# Changing an antibody Fv against a Gemmiger winged helix-turn-helix protein

The target was a winged helix-turn-helix domain-containing protein from Gemmiger.

Target sequence: MTTTEYQLFITLLDHSGHICSRNFLLASAWHITVPIQTRTVDVHIAKLRKKLDLGPDDLKTVMGRGYALSG

Starting Fv, with heavy and light chains each numbered sequentially: VH: QVQLQESGGGLVNLGGSMTLSCVASGFLFRFADMSWVRQTPEKTLELVAAIRWEDGSIYYPDTLKGRVTISRDNAKKTLYLQMSSLNFEDTALYYCAREMHDGKGMNYWGQGTTVTVSS VL: DIELTQSPPSLPVSLGDQVSISCRSSQSFVDSNGDTLLHWYLQKPGQSPKLVIYKVSNRYSGVPDRFSGSGSGTDFTLKISRVAAEDLGLYFCSQSLGGRVTFGSGTKLEIK

Predicted complex (target, then binder):
């Protein structure tokens, strides 16, 4: 995992069971604190799913709200 | 729905041994840093043992080294604490805890299991 | 190891009061990222501890904004503006530098 992928993953892990918005994840892992529209989070979520072999029930997309990591 | 459930406590004789278990659910256990923390009858909190998920590194306080062992079974989502040479000072409520990464504190605690050392 | 001294050991209050709890460390403990890993927990009667504040001033998820943390160096403070009944219990500060976690002695917040 890259440094950014690691920071994204630990942010999701530390908030297990909670929906993390794209803006929250941008701030936490990329230090981007202004609202922007970008596919950067979505691309990195896809990388995490593949590299860590996470299924849809492990790392969920919550339409219109963000992402959640569960067990 | 994060849950941590400790078990294995009870009455144990001075000098005896005991193994505690903690079953986890609601998070990816294999990627979690885990610890055991005990609360004495005086309500003092003490770290007993910690284990990191990434490199498997383990920490014990100097006062407990040599008589406690932390281990994990990721397949069973279970954390263990083995204690030996038990003394009256080991009487406490033992909590299983999940630590946030980079030392950001223990965000989930179980209900605890009581160990009572008697003669 | 880093010792944490809390004061006061007991803090009687009326609901609605503003209160402060002090935690003092035996030495400074800044990690390699420049972070001070000082945390606050609340243990309500009959419950396990719950995280309130992490890294000095960050409120944990679900913690009301009447809780705030501050401090630097060796002196840290937890403030509760307008104490509510659900805020009563035993408060601990804790540090986690290098995984060598230690806890303060506790402050009991209770009704006068």
């Amino acid at each position: 995992m890259t440094t950014t992928e690691y920071q994204l993953f630990i942010t999701l892990l530390d908030h297990s069971g909670h929906i993390c918005s794209r803006n929250f994840l941008l701030a936490s892992a990329w230090h981007i604190t202004v609202p922007i529209q970008t596919r950067t989070v979505d691309v990195h979520i896809a990388k995490l799913r593949k590299k860590l072999d996470l299924g849809p029930d492990d790392l969920k997309t919550v339409m219109g709200r963000g992402y959640a990591l569960s067990g | 729905q994060v849950q941590l459930q400790e078990s294995g406590g009870g009455l144990v004789n001075l000098g005896g041994s005991m193994t505690l278990s903690c079953v986890a659910s609601g998070f990816l256990f294999r990627f979690a840093d885990m610890s055991w923390v005990r609360q004495t009858p005086e309500k003092t909190l003490e770290l007993v043992a910690a284990i990191r998920w990434e490199d498997g590194s383990i920490y014990y306080p100097d006062t407990l080294k040599g008589r406690v062992t932390i281990s994990r079974d990721n397949a069973k989502k279970t954390l263990y604490l083995q204690m030996s040479s038990l003394n009256f000072e080991d009487t406490a409520l033992y909590y299983c805890a999940r630590e946030m990464h980079d030392g950001k504190g223990m965000n989930y605690w179980g209900q605890g299991t009581t160990v009572t050392v008697s003669s | 190891d880093i010792e944490l001294t809390q004061s006061p050991p007991s803090l009687p209050v009326s609901l609605g009061d503003q209160v402060s709890i002090s935690c003092r460390s035996s030495q400074s403990f800044v990690d390699s990222n420049g972070d001070t890993l000082l945390h606050w927990y609340l243990q309500k009667p009959g419950q396990s501890p719950k995280l309130v504040i992490y890294k000095v001033s960050n409120r944990y998820s679900g913690v009301p904004d009447r809780f705030s943390g501050s401090g630097s160096g060796t002196d840290f403070t937890l403030k509760i503006s307008r104490v509510a009944a659900e805020d009563l219990g035993l408060y601990f500060c804790s540090q986690s530098l290098g995984g060598r976690v230690t806890f303060g002695s506790g402050t009991k917040l209770e009704i006068k």

All structures and binding outcomes here were computed by a model, not measured.

## Step 1: heavy G26F, R98F and Y108W

The first step combined heavy G26F in CDR-H1 with heavy R98F and Y108W in CDR-H3, and it underperformed in silico. The model could not place either the starting antibody or this variant reliably on the target, so contacts offered no explanation. With three changes made together, none could be singled out, and the starting design remained the parent sequence.

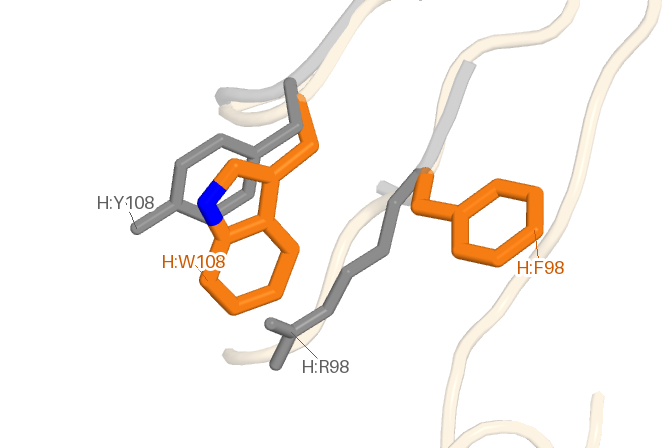
Heavy R98F and Y108W, with the old binder laid onto the new pose, old side chains in gray and new ones in orange; target residues, blue in these close-ups, are too distant to be drawn here. Dashes in these pictures mark polar contacts in a single prediction; a bond that most other predictions lack is treated as absent in the text.

## Step 2: heavy F31Q

Heavy F31Q, in CDR-H1, left predicted binding essentially unchanged. A polar amide replaced an aromatic ring, but the antibody's position was uncertain with either one, so the step said little about what this site needed. The change was not kept.

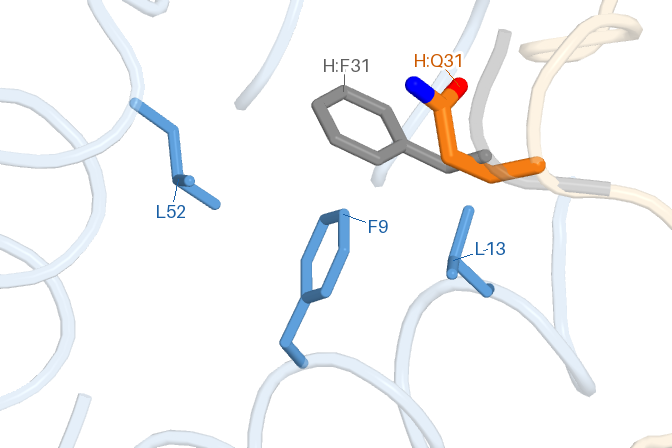
Heavy F31Q with target F9, L13 and L52.

## Step 3: heavy D102Q

With heavy D102Q in CDR-H3, predicted affinity stayed about level. Glutamine is uncharged and one carbon longer than aspartate, and in the variant it rested against target I10, a helix residue. The parent sequence had no dependable binding mode for comparison. The contact brought no clear gain, and aspartate stayed.

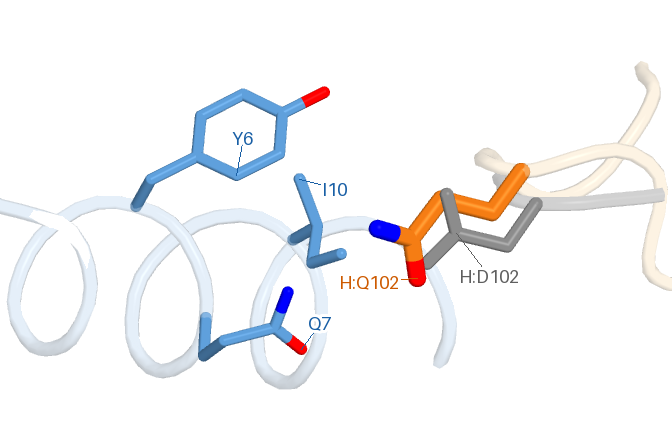
Heavy D102Q with target Y6, Q7 and I10.

## Step 4: heavy F31G

Heavy F31G made no appreciable difference in silico. Glycine has no side chain, and it only grazed target F9 and L13. Since the parent sequence had no settled placement, there may have been no established phenylalanine contact to lose. Heavy F31 was retained.

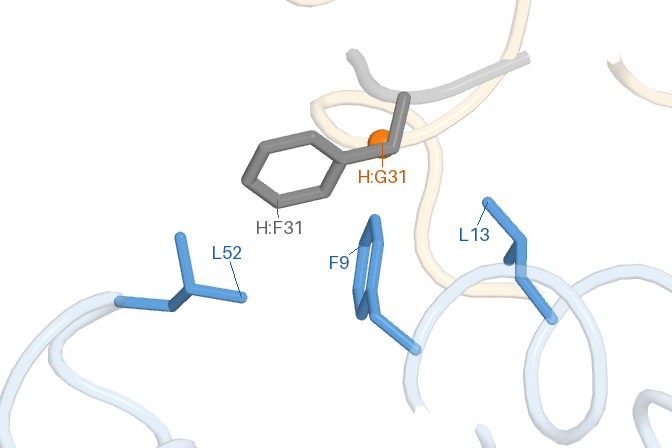
Heavy F31G with target F9, L13 and L52.

## Step 5: heavy L28W

Predicted binding was much the same after heavy L28W, also in CDR-H1. The tryptophan lay against target loop residues L54, D58 and G71 and formed a hydrogen bond to the backbone of S70, whereas the original leucine could not be placed with confidence. The contacts did not explain why this brought no benefit. The change was set aside.

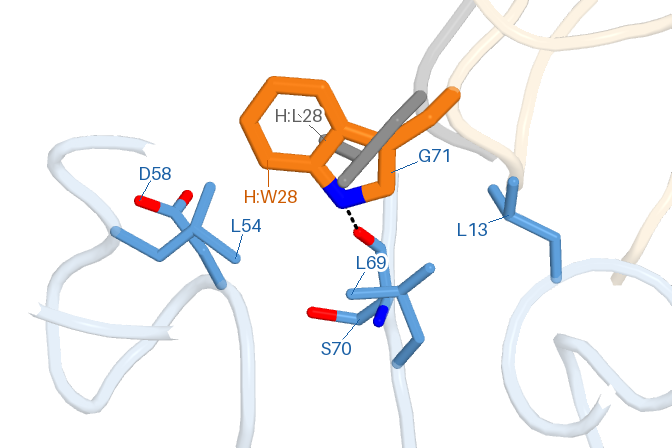
Heavy L28W with target L13, L54, D58, L69, S70 and G71.

## Step 6: heavy R98Q

Heavy R98Q performed about as well as the parent sequence in silico. It removed a positive charge from the base of CDR-H3, and the glutamine made no consistent contact with the target. The arginine's role could not be read from the unsettled parent model, and it was left in place.

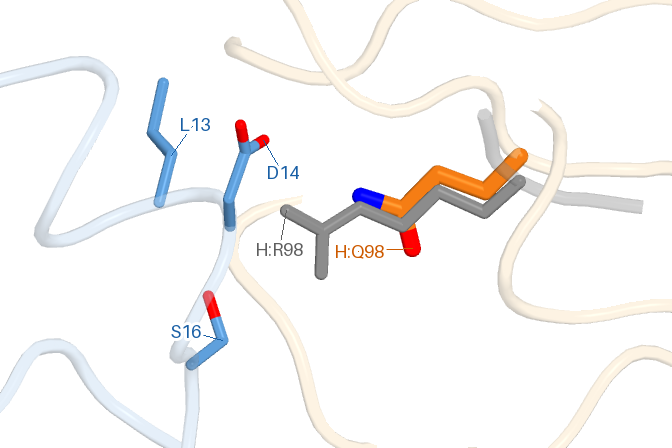
Heavy R98Q with target L13, D14 and S16.

## Step 7: heavy G26L

Heavy G26L had no clear effect on predicted affinity. Leucine added hydrophobic bulk and restricted the backbone at the start of CDR-H1, but neither version had a well-defined position on the target. The starting design was still the parent sequence.

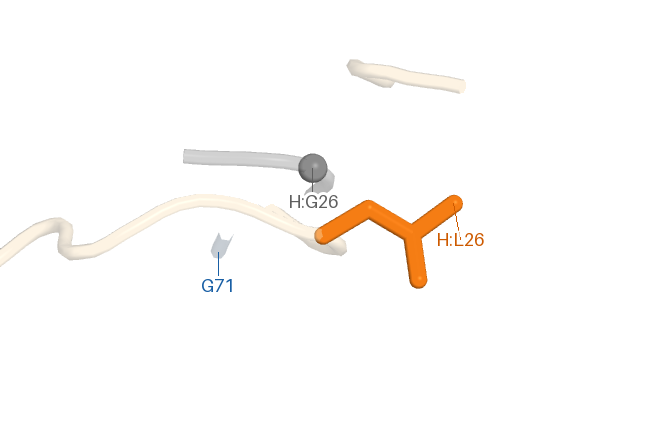
Heavy G26L with target G71.

## Step 8: heavy F27V

The modelled interface improved with heavy F27V. The valine itself only brushed target S70 and G71, at the end of the target chain, but the antibody now had a defined placement. Within CDR-H1, heavy F31 sat against target F9, L13 and L52, and heavy L28 against L54, D58 and L69.

Valine's slight contact seemed too little to account for the gain. More plausibly, the smaller side chain let the loop settle so that its neighbours could meet this largely hydrophobic surface. The variant became the parent sequence.

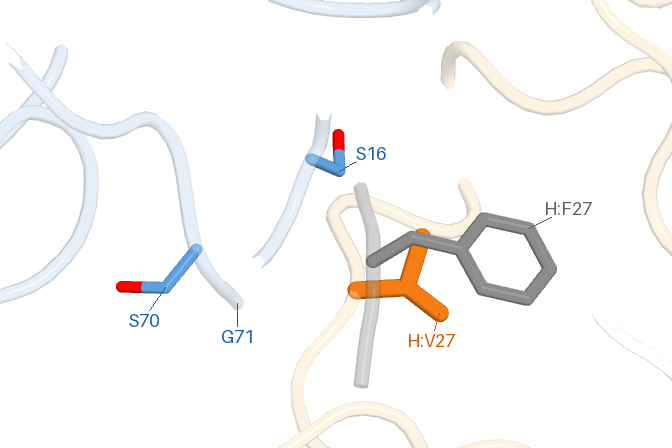
Heavy F27V with target S16, S70 and G71.

## Step 9: heavy F31G

Heavy F31G, now made alongside heavy V27, sharply reduced predicted binding. The phenylalanine had covered target F9, L13 and L52, three nonpolar helix residues well suited to an aromatic ring. With glycine, the model no longer found a reliable binding mode.

The same change had been neutral in step 4, as had glutamine in step 2. The ring apparently mattered only once the loop was seated against the target, so tolerance in an uncertain complex was a poor guide. Heavy F31 stayed.

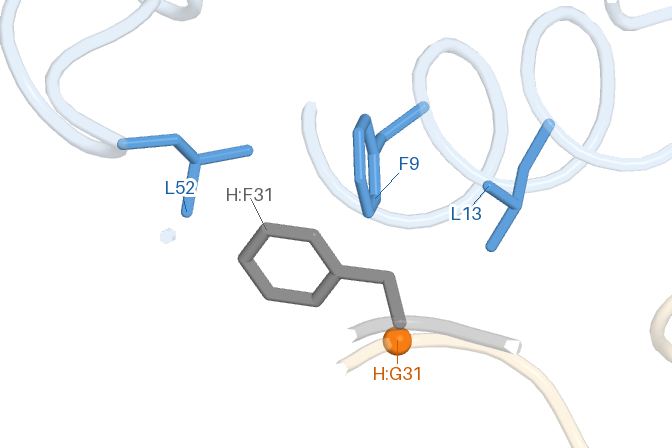
Heavy F31G, with the variant laid onto the earlier design's pose, beside target F9, L13 and L52.

## Step 10: heavy L28N

Predicted affinity was much lower with heavy L28N. Leucine had nestled against target L54, D58 and the strand residue L69, and with asparagine the antibody's placement became uncertain again. A small polar amide is probably a poor partner for two leucines, because burying it costs hydrogen bonds to water. That reading also fitted step 5, where the largely hydrophobic tryptophan was tolerated, though in a different parent sequence. Leucine was retained.

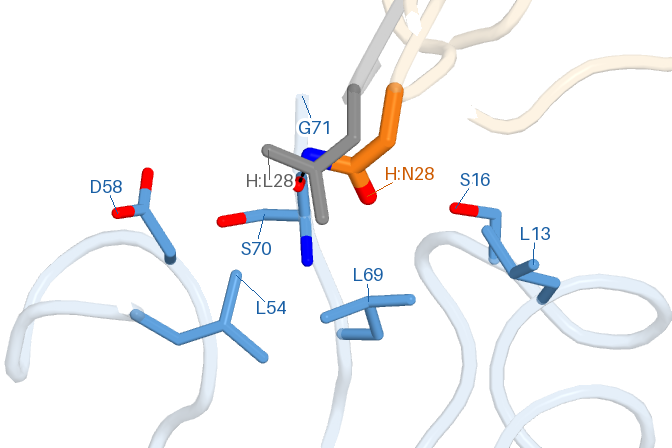
Heavy L28N with target L13, S16, L54, D58, L69, S70 and G71.

## Step 11: heavy A32W

Heavy A32W, in CDR-H1, outperformed the parent sequence in silico. Alanine had made no lasting contact, while tryptophan reached target L13 and G71 and hydrogen-bonded to the G71 backbone. Its indole offers both a broad nonpolar face and an NH donor, which likely suited a leucine lying near exposed backbone.

The surrounding contacts shifted too. Heavy L28 and H101 both came against target L13, and heavy R98 gained a hydrogen bond to S16. In exchange, heavy L28 left target D58, heavy G26 lost its backbone hydrogen bond with G71, and heavy R30 lost one to the L52 backbone. The gain may therefore have reflected a wider reseating around L13. The change was carried forward.

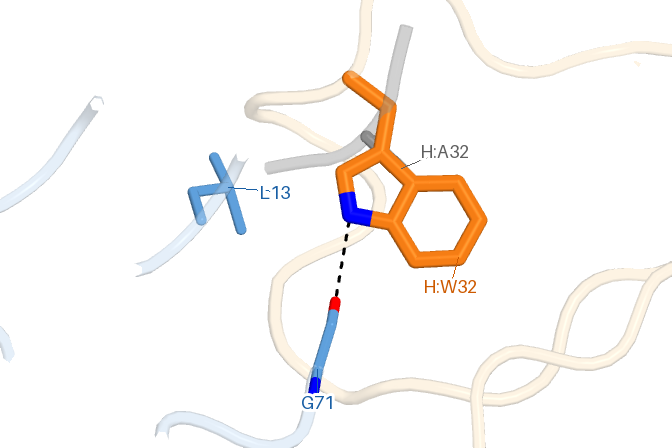
Heavy A32W with target L13 and G71.

## Step 12: heavy D102E

Predicted binding was improved by heavy D102E. Aspartate had not engaged the target consistently, whereas glutamate hydrogen-bonded to target Q7 and leaned on I10. The extra methylene probably gave the same charge enough reach to meet this helix.

The similarly long glutamine had also reached I10 in step 3, without the Q7 bond or a gain. That was in a different parent sequence, so the comparison did not show that the charge was essential. Heavy E102 joined the parent sequence.

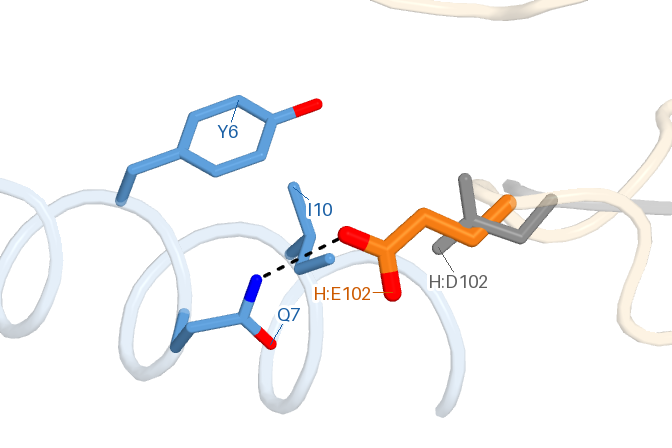
Heavy D102E with target Y6, Q7 and I10.

## Step 13: heavy G26Y

With heavy G26Y, the modelled interface deteriorated markedly. Glycine had only skimmed target G71. Tyrosine spread over L13, S70 and G71 and hydrogen-bonded to the S70 backbone, and heavy R98 gained a salt bridge with target D14. However, heavy L28 and W32 both lost their hold on G71, including the tryptophan's hydrogen bond.

The tyrosine seemed to compete for space that its neighbours had used better. Leucine may have been harmless here in step 7 because that arrangement had not yet formed. The change was dropped.

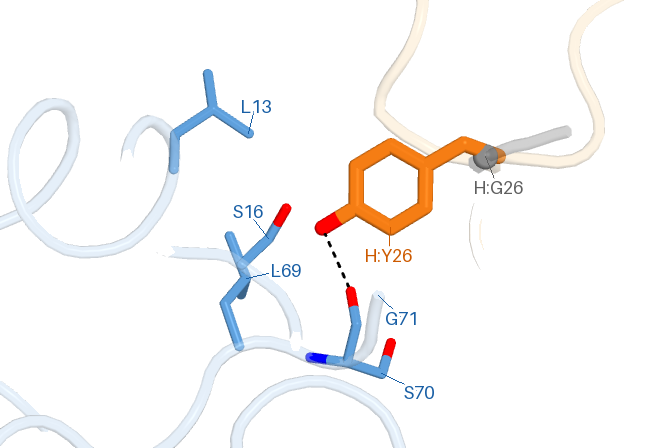
Heavy G26Y with target L13, S16, L69, S70 and G71.

## Step 14: light S61I

Light S61I, in CDR-L2, lowered predicted affinity. Serine had hydrogen-bonded to target H15 and touched H18. Isoleucine contacted both histidines but had no hydroxyl to keep the bond, and the framework residue light Y54 lost its contact with H15. A small polar side chain apparently suited this histidine pair better than a branched hydrophobic one, and serine was kept.

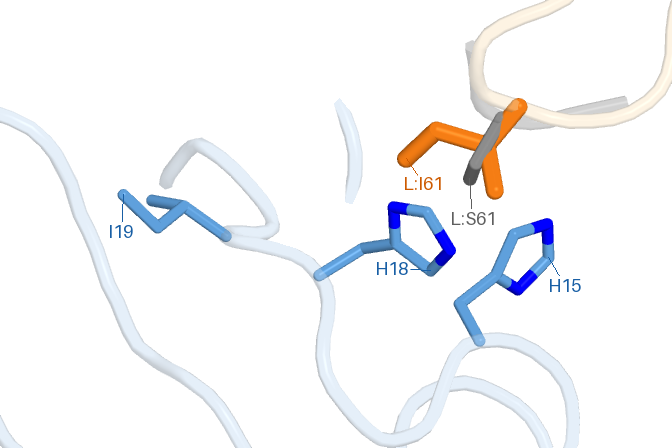
Light S61I with target H15, H18 and I19.

## Step 15: heavy F31Y, light D35N and light G98N

Together, heavy F31Y, light D35N in CDR-L1 and light G98N in CDR-L3 gave higher predicted affinity. Tyrosine kept the contact that phenylalanine had been making with target F9, and neither light-chain position engaged the target steadily before or after. The contacts did not explain the gain, and no variant separated the three changes. All three were kept.

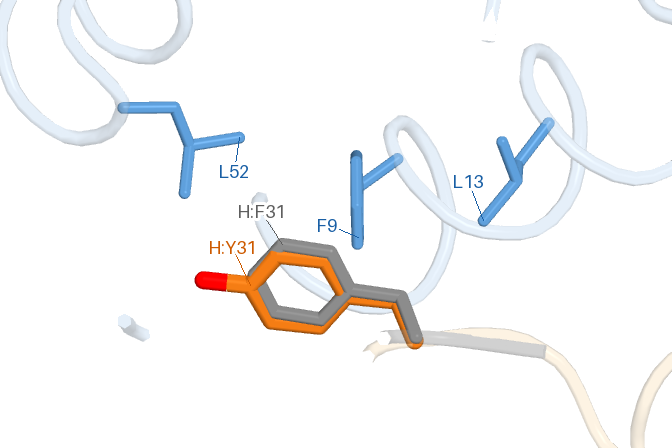
Heavy F31Y with target F9, L13 and L52.

## The resulting design

The step 15 variant was the best overall, carrying heavy F27V, F31Y, A32W and D102E with light D35N and G98N. It far outperformed the starting design in silico, although confidence in its modelled interface was only moderate.

Final sequence: VH: QVQLQESGGGLVNLGGSMTLSCVASGVLFRYWDMSWVRQTPEKTLELVAAIRWEDGSIYYPDTLKGRVTISRDNAKKTLYLQMSSLNFEDTALYYCAREMHEGKGMNYWGQGTTVTVSS VL: DIELTQSPPSLPVSLGDQVSISCRSSQSFVDSNGNTLLHWYLQKPGQSPKLVIYKVSNRYSGVPDRFSGSGSGTDFTLKISRVAAEDLGLYFCSQSLNGRVTFGSGTKLEIK

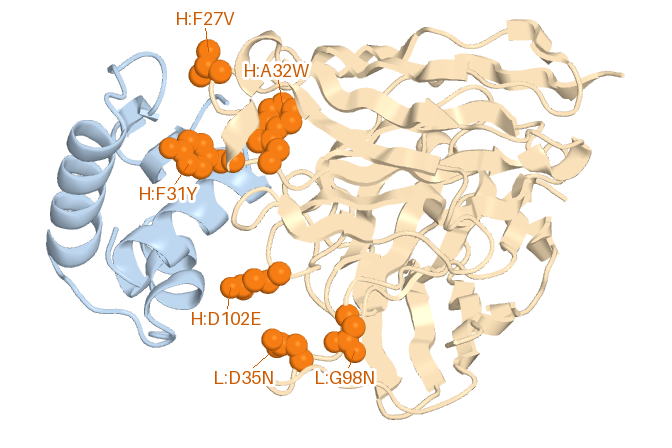
The whole final complex, with the target in pale blue, the binder in pale orange and side chains that differ from the start as orange spheres.

## What the predictions favor against this target

The predictions favored hydrophobic CDR-H1 side chains around target L13. Heavy L28 met L13, L54, L69 and G71, an aromatic ring at heavy 31 covered F9, and heavy W32 bridged L13 and the G71 backbone. These worked with a compact valine at heavy 27 and glycine at heavy 26.

CDR-H3 supplied a more polar set of contacts. Glutamate at heavy 102 was preferred over aspartate for reaching target Q7 and I10. Target D14 formed a salt bridge with heavy K104, hydrogen-bonded with heavy H101 and lay against heavy M100, while its backbone bonded to heavy N107 and light Y60. Heavy R98 and Y108 hydrogen-bonded to target S16. Most of these residues were never varied alone, so their individual worth remained uncertain. On the light chain, Y54 and Y60 rested against target H15, and the small hydrogen-bonding S61 was favored beside H15 and H18.

Once the antibody was seated, the predictions argued against removing the ring at heavy 31, putting a small polar residue at heavy 28, crowding CDR-H1 with a large ring at heavy 26, or trading the hydroxyl at light 61 for hydrophobic bulk.